# A helical minibinder for a Legionella chagasin-domain protein

The starting design was an 88-residue helical minibinder set against a proteinase inhibitor I42 chagasin domain-containing protein from Legionella.

Target sequence: MNILLGCLLMGFSILANASQDLTLNVANNVTSFVVTLAANPTTGYQWSVDQYDKDLLTLTSSQYQRPKTNLIGAGGEMKFTFSVNKGKTYPKSTKMVFSYARSWEKEPVKIQAVVVNFVNP

Starting design: NSYEYLLQQILFERRKVLEKKAKKDPELRKLLSKYFDNMEKVVENGSKKAAKKAIKVLKEIERKGDKEAKESAKALIKLLKVKKKLLQ

Predicted structure:
């Protein structure tokens, strides 16, 4: 068996669990913003927040918004509302990490990084 | 269509009941994973066979579960039977 083939298979497994970063541009004068991620709880998967800068941000709301369609099994959106903590200087950006997982299973099916850029209005 | 929004809310809550219980019950955890694996196939492929298998798993949860799990499984079975009729 070729050592090169084994390395490629291991590499594919790692990449299959990660997504490309999402970028969100937010005015550097807002007190809050929303991160929206596509979700379908019919599959048992739910988004959760793994990492964010808790010195800069507070997670104030996590809400699943159902789709407008009445089709059984249709997916909707998970909405995470973050407030910017009082007295903090807005950095150029901050990175968050979210996991899409079933809460009773060990591994997430998807890991999503979101880079929030704080930009001049 | 406020009735259908209410029905979907009730089903969301019923799935949450089973998910919470599965965290502390290894047998329910195994059954719930099997149920949702089949529901992935229903969502992705419209698979009538997967819908039938998911119903069979929910009936097992109904048989073995406590009162809350039985009620949750019953509600999910009812809706999944409707969805199954619409599949090929």
């Amino acid at each position: 068996m070729n050592i090169l083939l084994g390395c490629l298979l291991m590499g594919f497994s790692i990449l299959a669990n990660a997504s490309q970063d999402l970028t969100l541009n937010v005015a550097n004068n807002v007190t809050s913003f929303v991160v929206t991620l596509a979700a379908n709880p019919t599959t048992g998967y739910q988004w959760s927040v793994d990492q964010y800068d808790k010195d800069l941000l507070t997670l104030t709301s996590s809400q699943y918004q159902r789709p407008k369609t009445n089709l059984i099994g249709a997916g909707g959106e998970m909405k995470f509302t973050f407030s910017v903590n009082k007295g903090k200087t807005y950095p150029k950006s901050t990175k968050m990490v979210f996991s899409y997982a079933r809460s009773w299973e060990k591994e997430p099916v998807k890991i999503q990084a979101v880079v929030v850029n704080f930009v001049n209005p | 269509n406020s009735y259908e929004y209410l029905l979907q809310q009730i089903l969301f809550e019923r799935r949450k009941v089973l998910e919470k219980k599965a965290k502390k019950d290894p047998e329910l955890r195994k059954l719930l994973s099997k149920y949702f694996d089949n529901m992935e196939k229903v969502v992705e492929n419209g698979s009538k066979k997967a819908a039938k298998k998911a119903i069979k798993v929910l009936k097992e949860i109904e048989r073995k579960g406590d009162k809350e799990a039985k009620e949750s499984a019953k509600a999910l079975i009812k809706l999944l039977k409707v969805k199954k009729k619409l599949l090929q």

Binder helices 1 and 2 made most of the contacts, meeting the target around Pro41–Gln46 and the Arg102–Glu105 loop. The beginning of helix 1 and part of helix 4 reached another target loop, which carries Arg66, Asn70 and Ile72.

All structures and binding outcomes here were computed, and none was measured. Each design was made from, and compared with, the best one so far, called the baseline. Mutations always refer to the binder.

## Design 1: N1M/Q9E

Binder Asn1 grazed target Asn70, while Gln9 in helix 1 had no stable partner. N1M/Q9E yielded a binder predicted to grip about as firmly as the baseline, and was not kept. Met1 made no lasting contact and Glu9 only brushed target Arg66, suggesting that both positions were peripheral.

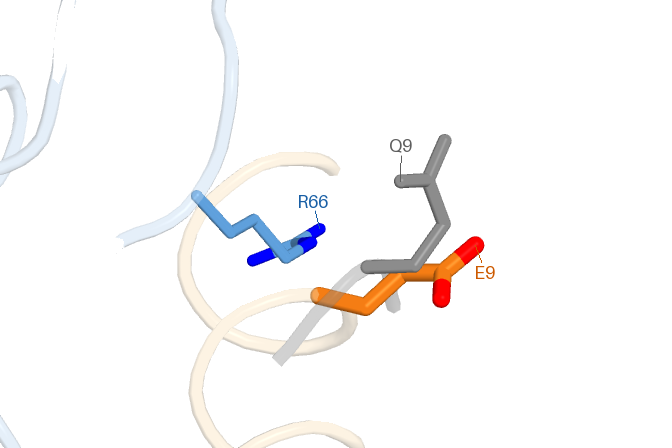
Q9E beside target Arg66, with the old side chain in gray, the new one in orange and target residues in blue. Only one of the repeated predictions is pictured each time, with dashes for its possible hydrogen bonds; the text follows the consensus of the predictions, so the two can differ.

## Design 2: E19A/S33K/F36H

Binder Glu19 hydrogen-bonded to target Gln46 and lay against Trp104. In helix 2, Ser33 hydrogen-bonded to target Trp104 and Glu105, while Phe36 nestled among target Thr42, Thr43, Gly44, Arg102 and Trp104. E19A/S33K/F36H was a large loss for predicted binding and was discarded. No reliable pose emerged. Lost hydrogen bonds or poorer packing could have contributed, but the mutations could not be separated.

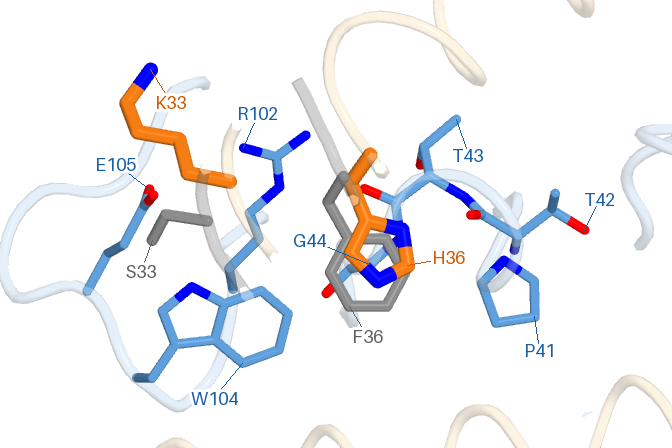
F36H and S33K with target Pro41–Gly44, Arg102, Trp104 and Glu105.

## Design 3: F36L

F36L replaced only the binder ring lying between target Thr42–Gly44 and Trp104. Against the baseline, it lost on predicted binding, so Phe36 stayed. The variant could not be placed with confidence. Leucine is hydrophobic too, so the size or flatness of the ring probably mattered.

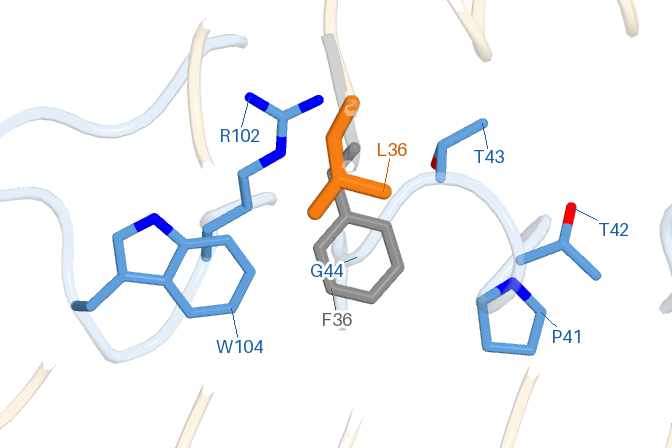
F36L with target Pro41–Gly44, Arg102 and Trp104.

## Design 4: E19S

E19S shortened the helix 1 side chain that touched target Gln46 and Trp104. Placed in the baseline, it shifted predicted binding very favorably and was carried forward. Ser19 gave up the hydrogen bond but still met target Trp104, which binder Lys23 now reached as well. Binder Gln8 also gained a hydrogen bond to target Arg66. A small, uncharged residue may have let the helix settle more comfortably against the tryptophan ring.

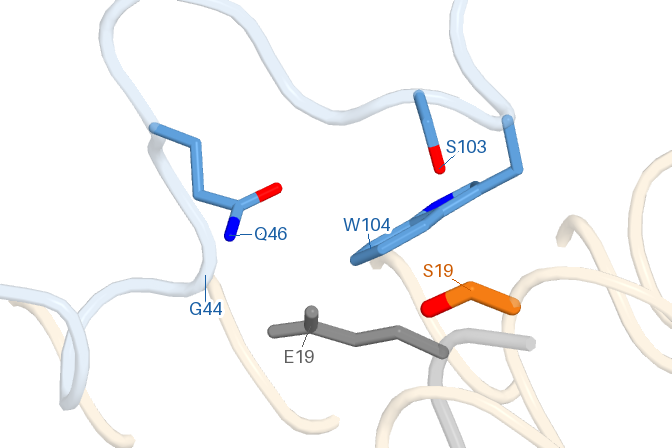
E19S with target Gly44, Gln46, Ser103 and Trp104.

## Design 5: L86Q

Binder Leu86, in helix 4, had no persistent target contact. Against the baseline, the L86Q variant roughly tied on computed affinity and was not adopted. Gln86 skimmed target Ile72, apparently too lightly to matter.

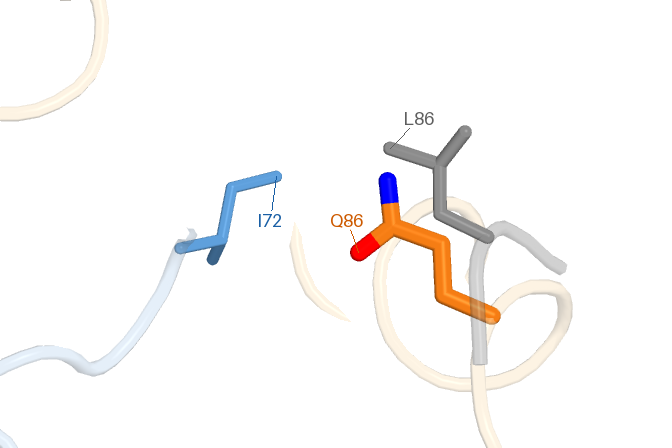
L86Q near target Ile72, with the old binder laid onto the new pose.

## Design 6: R29I

Binder Arg29, in helix 2, rested on target Trp104. R29I yielded a binder expected to grip far less firmly than the baseline, and was dropped. Its pose was uncertain. Arginine can lay its long chain and flat, charged tip against an aromatic ring, which short, branched isoleucine probably could not imitate.

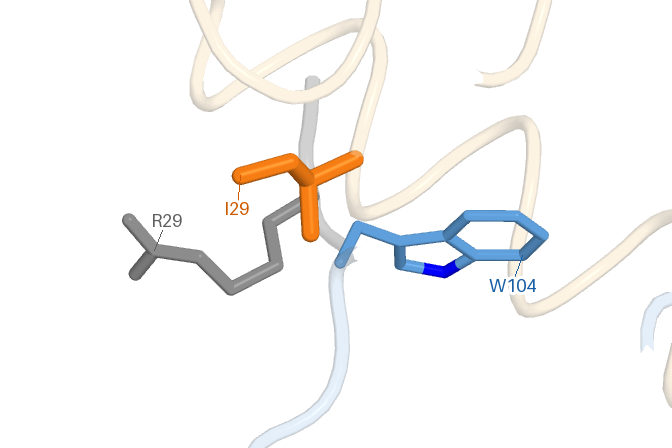
R29I beside target Trp104.

## Design 7: R29Y/S33D

Binder Arg29 and Ser33 both met target Trp104, and the serine also hydrogen-bonded to target Glu105. R29Y/S33D was a large loss for modelled binding and was set aside. With no dependable pose, the cause remained open: Asp33 may have repelled target Glu105, or tyrosine may have been a poor substitute for arginine.

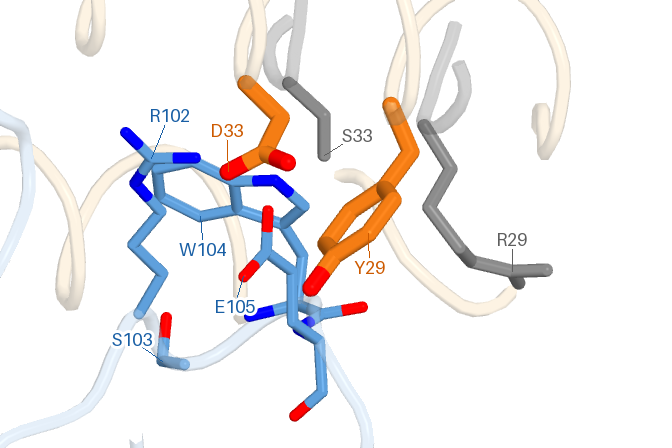
S33D and R29Y near target Arg102–Glu105, with the variant laid onto the earlier design's pose.

## Design 8: A22Y/M39Y/K83W

Binder Ala22, Met39 and Lys83 touched target Trp104, Thr42 and Ile72, respectively. Against the baseline, A22Y/M39Y/K83W lost heavily on predicted binding and was not kept. The complex had no trustworthy arrangement. Bulky aromatics at already occupied sites plausibly caused crowding, though no single mutation could be blamed.

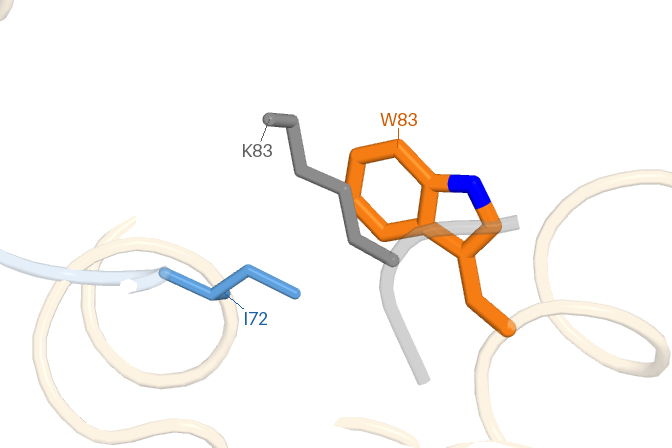
K83W near target Ile72, with the variant laid onto the earlier design's pose.

## Design 9: S19T/M39L

Binder Ser19 lay against target Trp104, and binder Met39 against target Thr42. S19T/M39L shifted computed binding very unfavorably, so the baseline stood. The variant had no well-defined placement. Both mutations introduce branching, which one or both sites may have lacked room for.

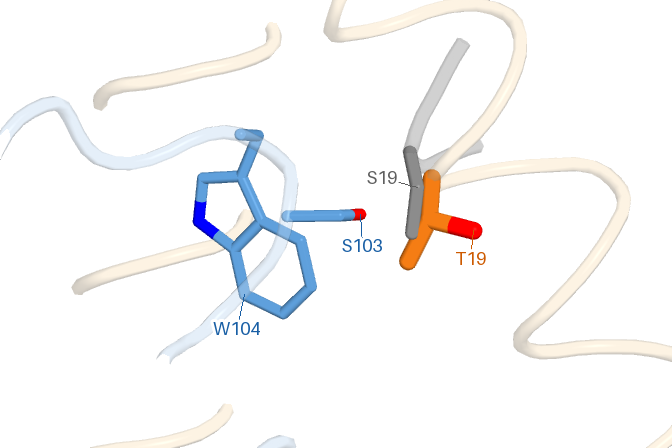
S19T with target Ser103 and Trp104.

## Design 10: Y5E/L79I

Binder Tyr5 grazed target Arg66, while Leu79 in helix 4 made no regular target contact. The Y5E/L79I variant won on predicted affinity and became the baseline. Glu5 likewise only grazed the arginine, and Ile79 stayed off the interface. Binder Val42 gained contact with target Ile72, while binder Gln8 lost its hydrogen bond to target Arg66. Charge attraction or adjusted helix packing might have helped, but the contacts gave no clear explanation.

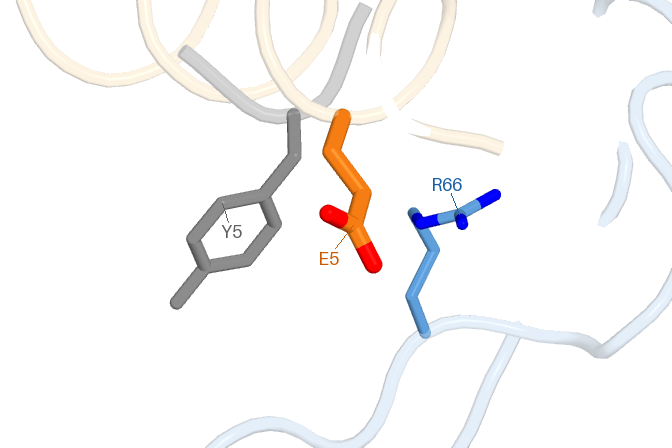
Y5E beside target Arg66.

## Design 11: E4Q/K23L/F36Y

Binder Glu4 touched target Asn70, binder Lys23 met target Ser103 and Trp104, and binder Phe36 lay between target Thr42–Gly44 and Trp104. E4Q/K23L/F36Y yielded a binder predicted to hold less firmly than the baseline, and was discarded. Gln4 and Tyr36 preserved the old contacts, but Leu23 no longer reached target Ser103. That loss, or the cost of burying a tyrosine hydroxyl, could have been responsible.

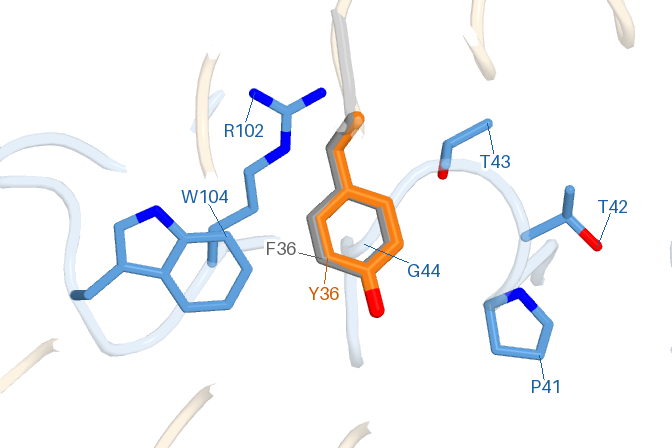
F36Y with target Pro41–Gly44, Arg102 and Trp104.

## Design 12: E4Y/R15Q/K83R

Binder Glu4 and Lys83 rested on target Asn70 and Ile72, respectively, and binder Arg15 brushed target Pro41 and Thr42. E4Y/R15Q/K83R was a loss for predicted binding and was not retained. Tyr4 added contact with target Ile72, while Gln15 and Arg83 hydrogen-bonded to the target backbone at Thr42 and Ile72, respectively. However, binder Lys23 left target Ser103 and Trp104, and binder Gln8 left target Arg66. These losses may have outweighed the gains.

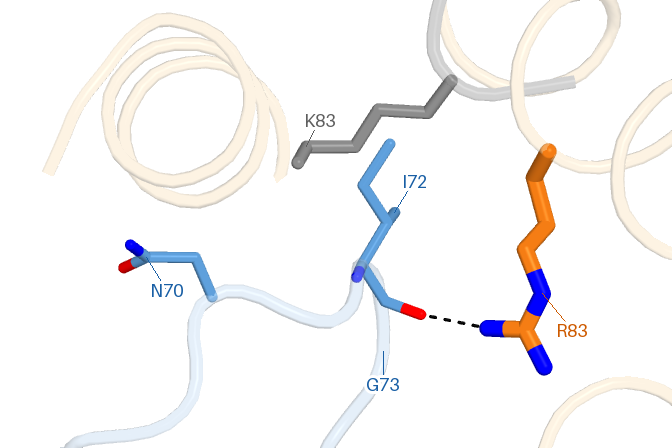
K83R with target Asn70, Ile72 and Gly73.

## Design 13: A22F/K23L

Binder Ala22 and Lys23 both bordered target Trp104, with the lysine also touching target Ser103. Against the baseline, A22F/K23L lost by a wide margin on modelled binding and was dropped. The binder shifted, and Phe22 found no stable partner. Binder Leu23 and Leu18 met target Trp104, but binder Ser19, Met39 and Val42 lost contacts. The large ring probably did not fit where alanine had, although K23L was never tested alone.

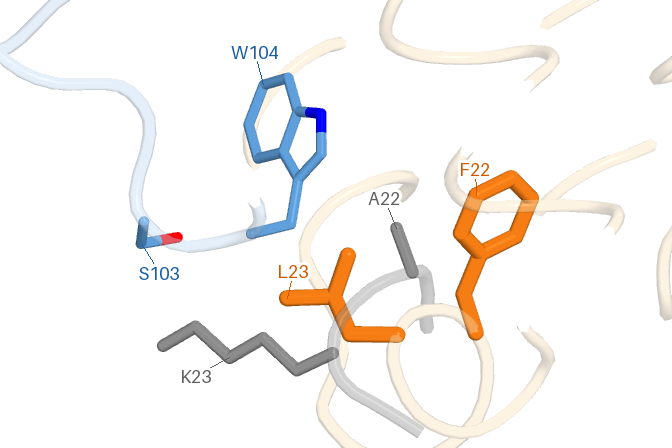
K23L and A22F near target Ser103 and Trp104, with the old binder laid onto the new pose.

## Design 14: R15N

Binder Arg15, in helix 1, made only glancing contact with target Pro41 and Thr42. Placed in the baseline, R15N shifted predicted binding unfavorably, and the variant was set aside. Asn15 touched the same residues just as lightly. Binder Leu7 and Gln8 gained contact with target Ile72, but packing was lost at target Arg66, Trp104 and Thr42, suggesting an indirect effect.

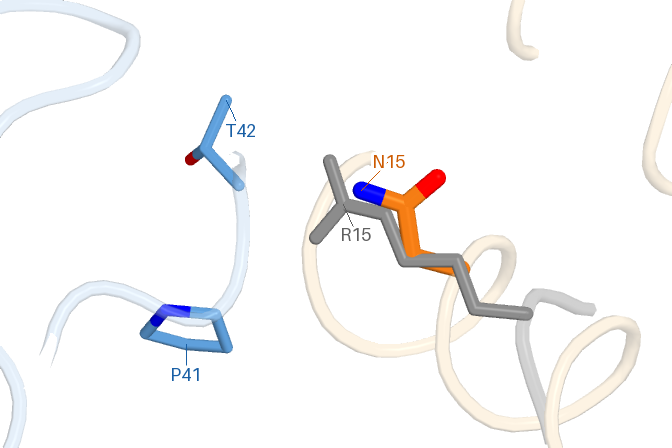
R15N with target Pro41 and Thr42.

## Design 15: E4Y/R15N/L86Q

Binder Glu4 lay on target Asn70, binder Arg15 skimmed target Pro41 and Thr42, and binder Leu86 had no lasting partner. The E4Y/R15N/L86Q variant won on computed affinity and became the baseline.

Tyr4 spanned target Asn70 and Ile72, while Gln86 hydrogen-bonded to the backbone of both and packed against the isoleucine. Asn15 remained marginal. Binder Gln8 gained a hydrogen bond to the backbone of target Thr69, and binder Phe12 reached target Pro41, though some packing elsewhere was lost.

R15N alone had been unfavorable, so the gain probably came from Tyr4, Gln86 or both engaging the target loop. Context appeared to matter, since L86Q had been neutral in an earlier baseline and E4Y had belonged to a losing combination.

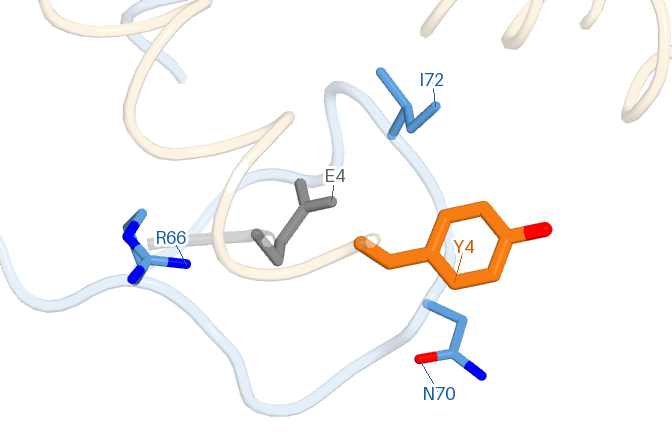
E4Y with target Arg66, Asn70 and Ile72.

## Design 16: F36I

Binder Phe36 still packed among target Thr42–Gly44 and Trp104, with its backbone hydrogen-bonded to target Arg102. F36I yielded a binder expected to grip far less firmly than the baseline, and was discarded. No reliable pose was found. Isoleucine branches close to the backbone and probably could not fill the ring's space.

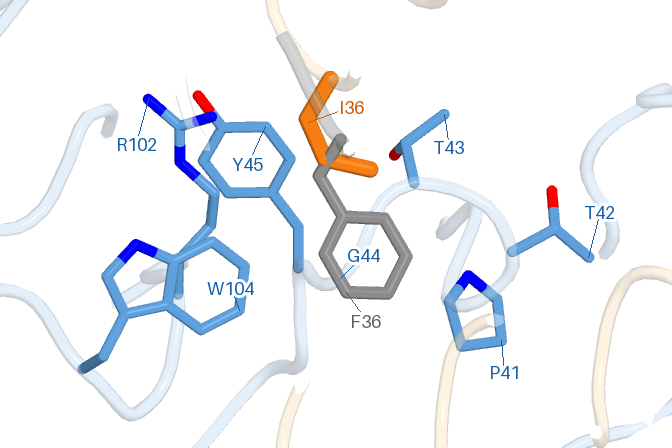
F36I with target Pro41–Tyr45, Arg102 and Trp104.

## Design 17: F36G

F36G removed the binder side chain that bridged target Thr42–Gly44 and Trp104. It was a large loss for predicted binding and was not kept. Gly36 retained the backbone hydrogen bond to target Arg102 but none of the packing, and binder Val43 lost contact with target Thr42. The ring therefore seemed to supply most of this position's value, although glycine may also have weakened the helix.

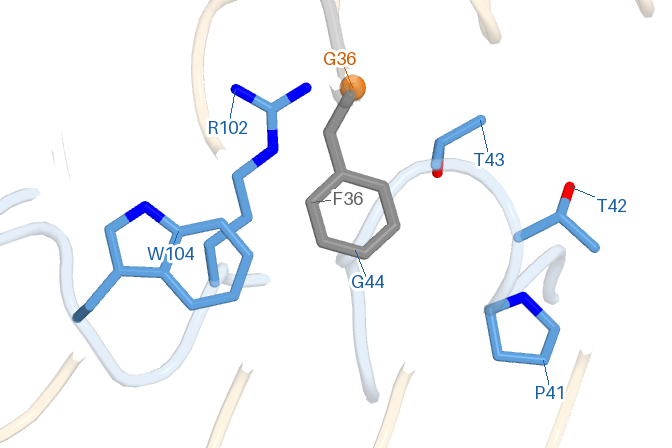
F36G with target Pro41–Gly44, Arg102 and Trp104.

## Design 18: Y4W/L11M

Binder Tyr4 lay across target Asn70 and Ile72, while binder Leu11 lightly touched target Thr42, Ile72 and Gly73. Against the baseline, Y4W/L11M lost heavily on predicted binding and was dropped. Trp4 kept the same partners, and Met11 packed against target Thr42 and Ile72, so the contacts did not explain the result.

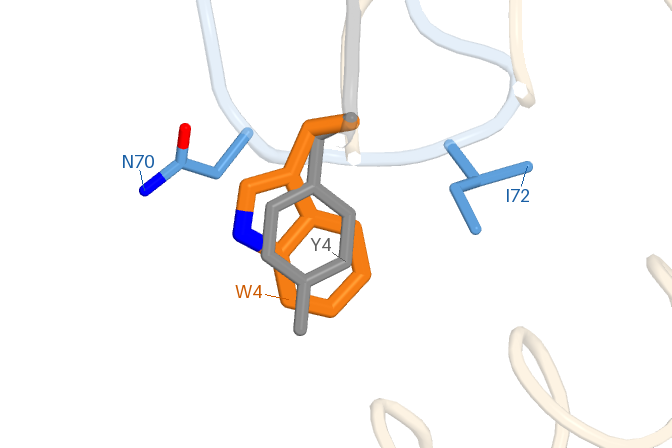
Y4W with target Asn70 and Ile72.

## The final design: E4Y/Y5E/R15N/E19S/L79I/L86Q

Design 15 was the best overall, combining its own mutations with those of designs 4 and 10. Its interface was modelled with confidence, and its predicted binding was far better than that of the start.

Final sequence: NSYYELLQQILFERNKVLSKKAKKDPELRKLLSKYFDNMEKVVENGSKKAAKKAIKVLKEIERKGDKEAKESAKALIKILKVKKKQLQ

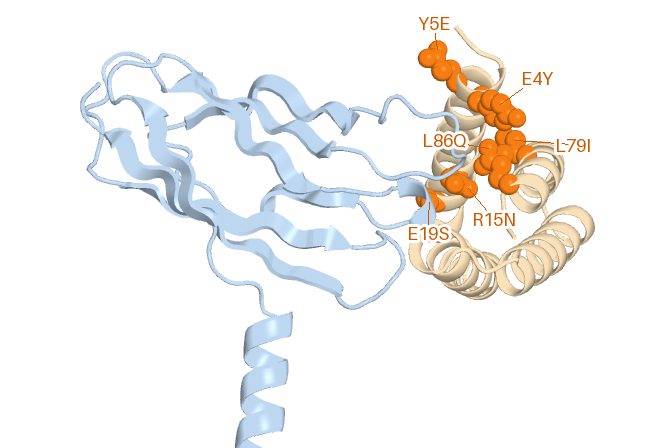
The whole final complex, with the target in pale blue, the binder in pale orange and side chains that differ from the start as orange spheres.

## What this target wants from a binder

The predictions favored phenylalanine at binder position 36, between target Thr42–Gly44 and Trp104. Around that tryptophan, they favored small binder residues (Ser19, Ala22 and the hydrogen-bonding Ser33) alongside the longer Arg29 and Leu32, with Lys23 beside target Ser103. The best design also retained salt bridges from binder Asp37 and Glu40 to target Arg102, though neither position was varied.

At the target's Thr69–Ile72 loop, the favored combination paired packing on Ile72 with hydrogen bonds to the backbone. Binder Tyr4 and Val82 supplied packing, and binder Gln8, Lys83 and Gln86 supplied both.

The predictions argued against leucine, isoleucine or glycine at binder position 36, and against isoleucine at 29. Less certainly, because these mutations came in groups, they disfavored aromatics at 22, 39 and 83, branching at 19 and 39, charge at 33, leucine at 23, polar rings at 36, and Trp4 paired with Met11. Added contacts alone did not ensure better predicted binding, and every improvement preserved Phe36 and kept small side chains beside target Trp104.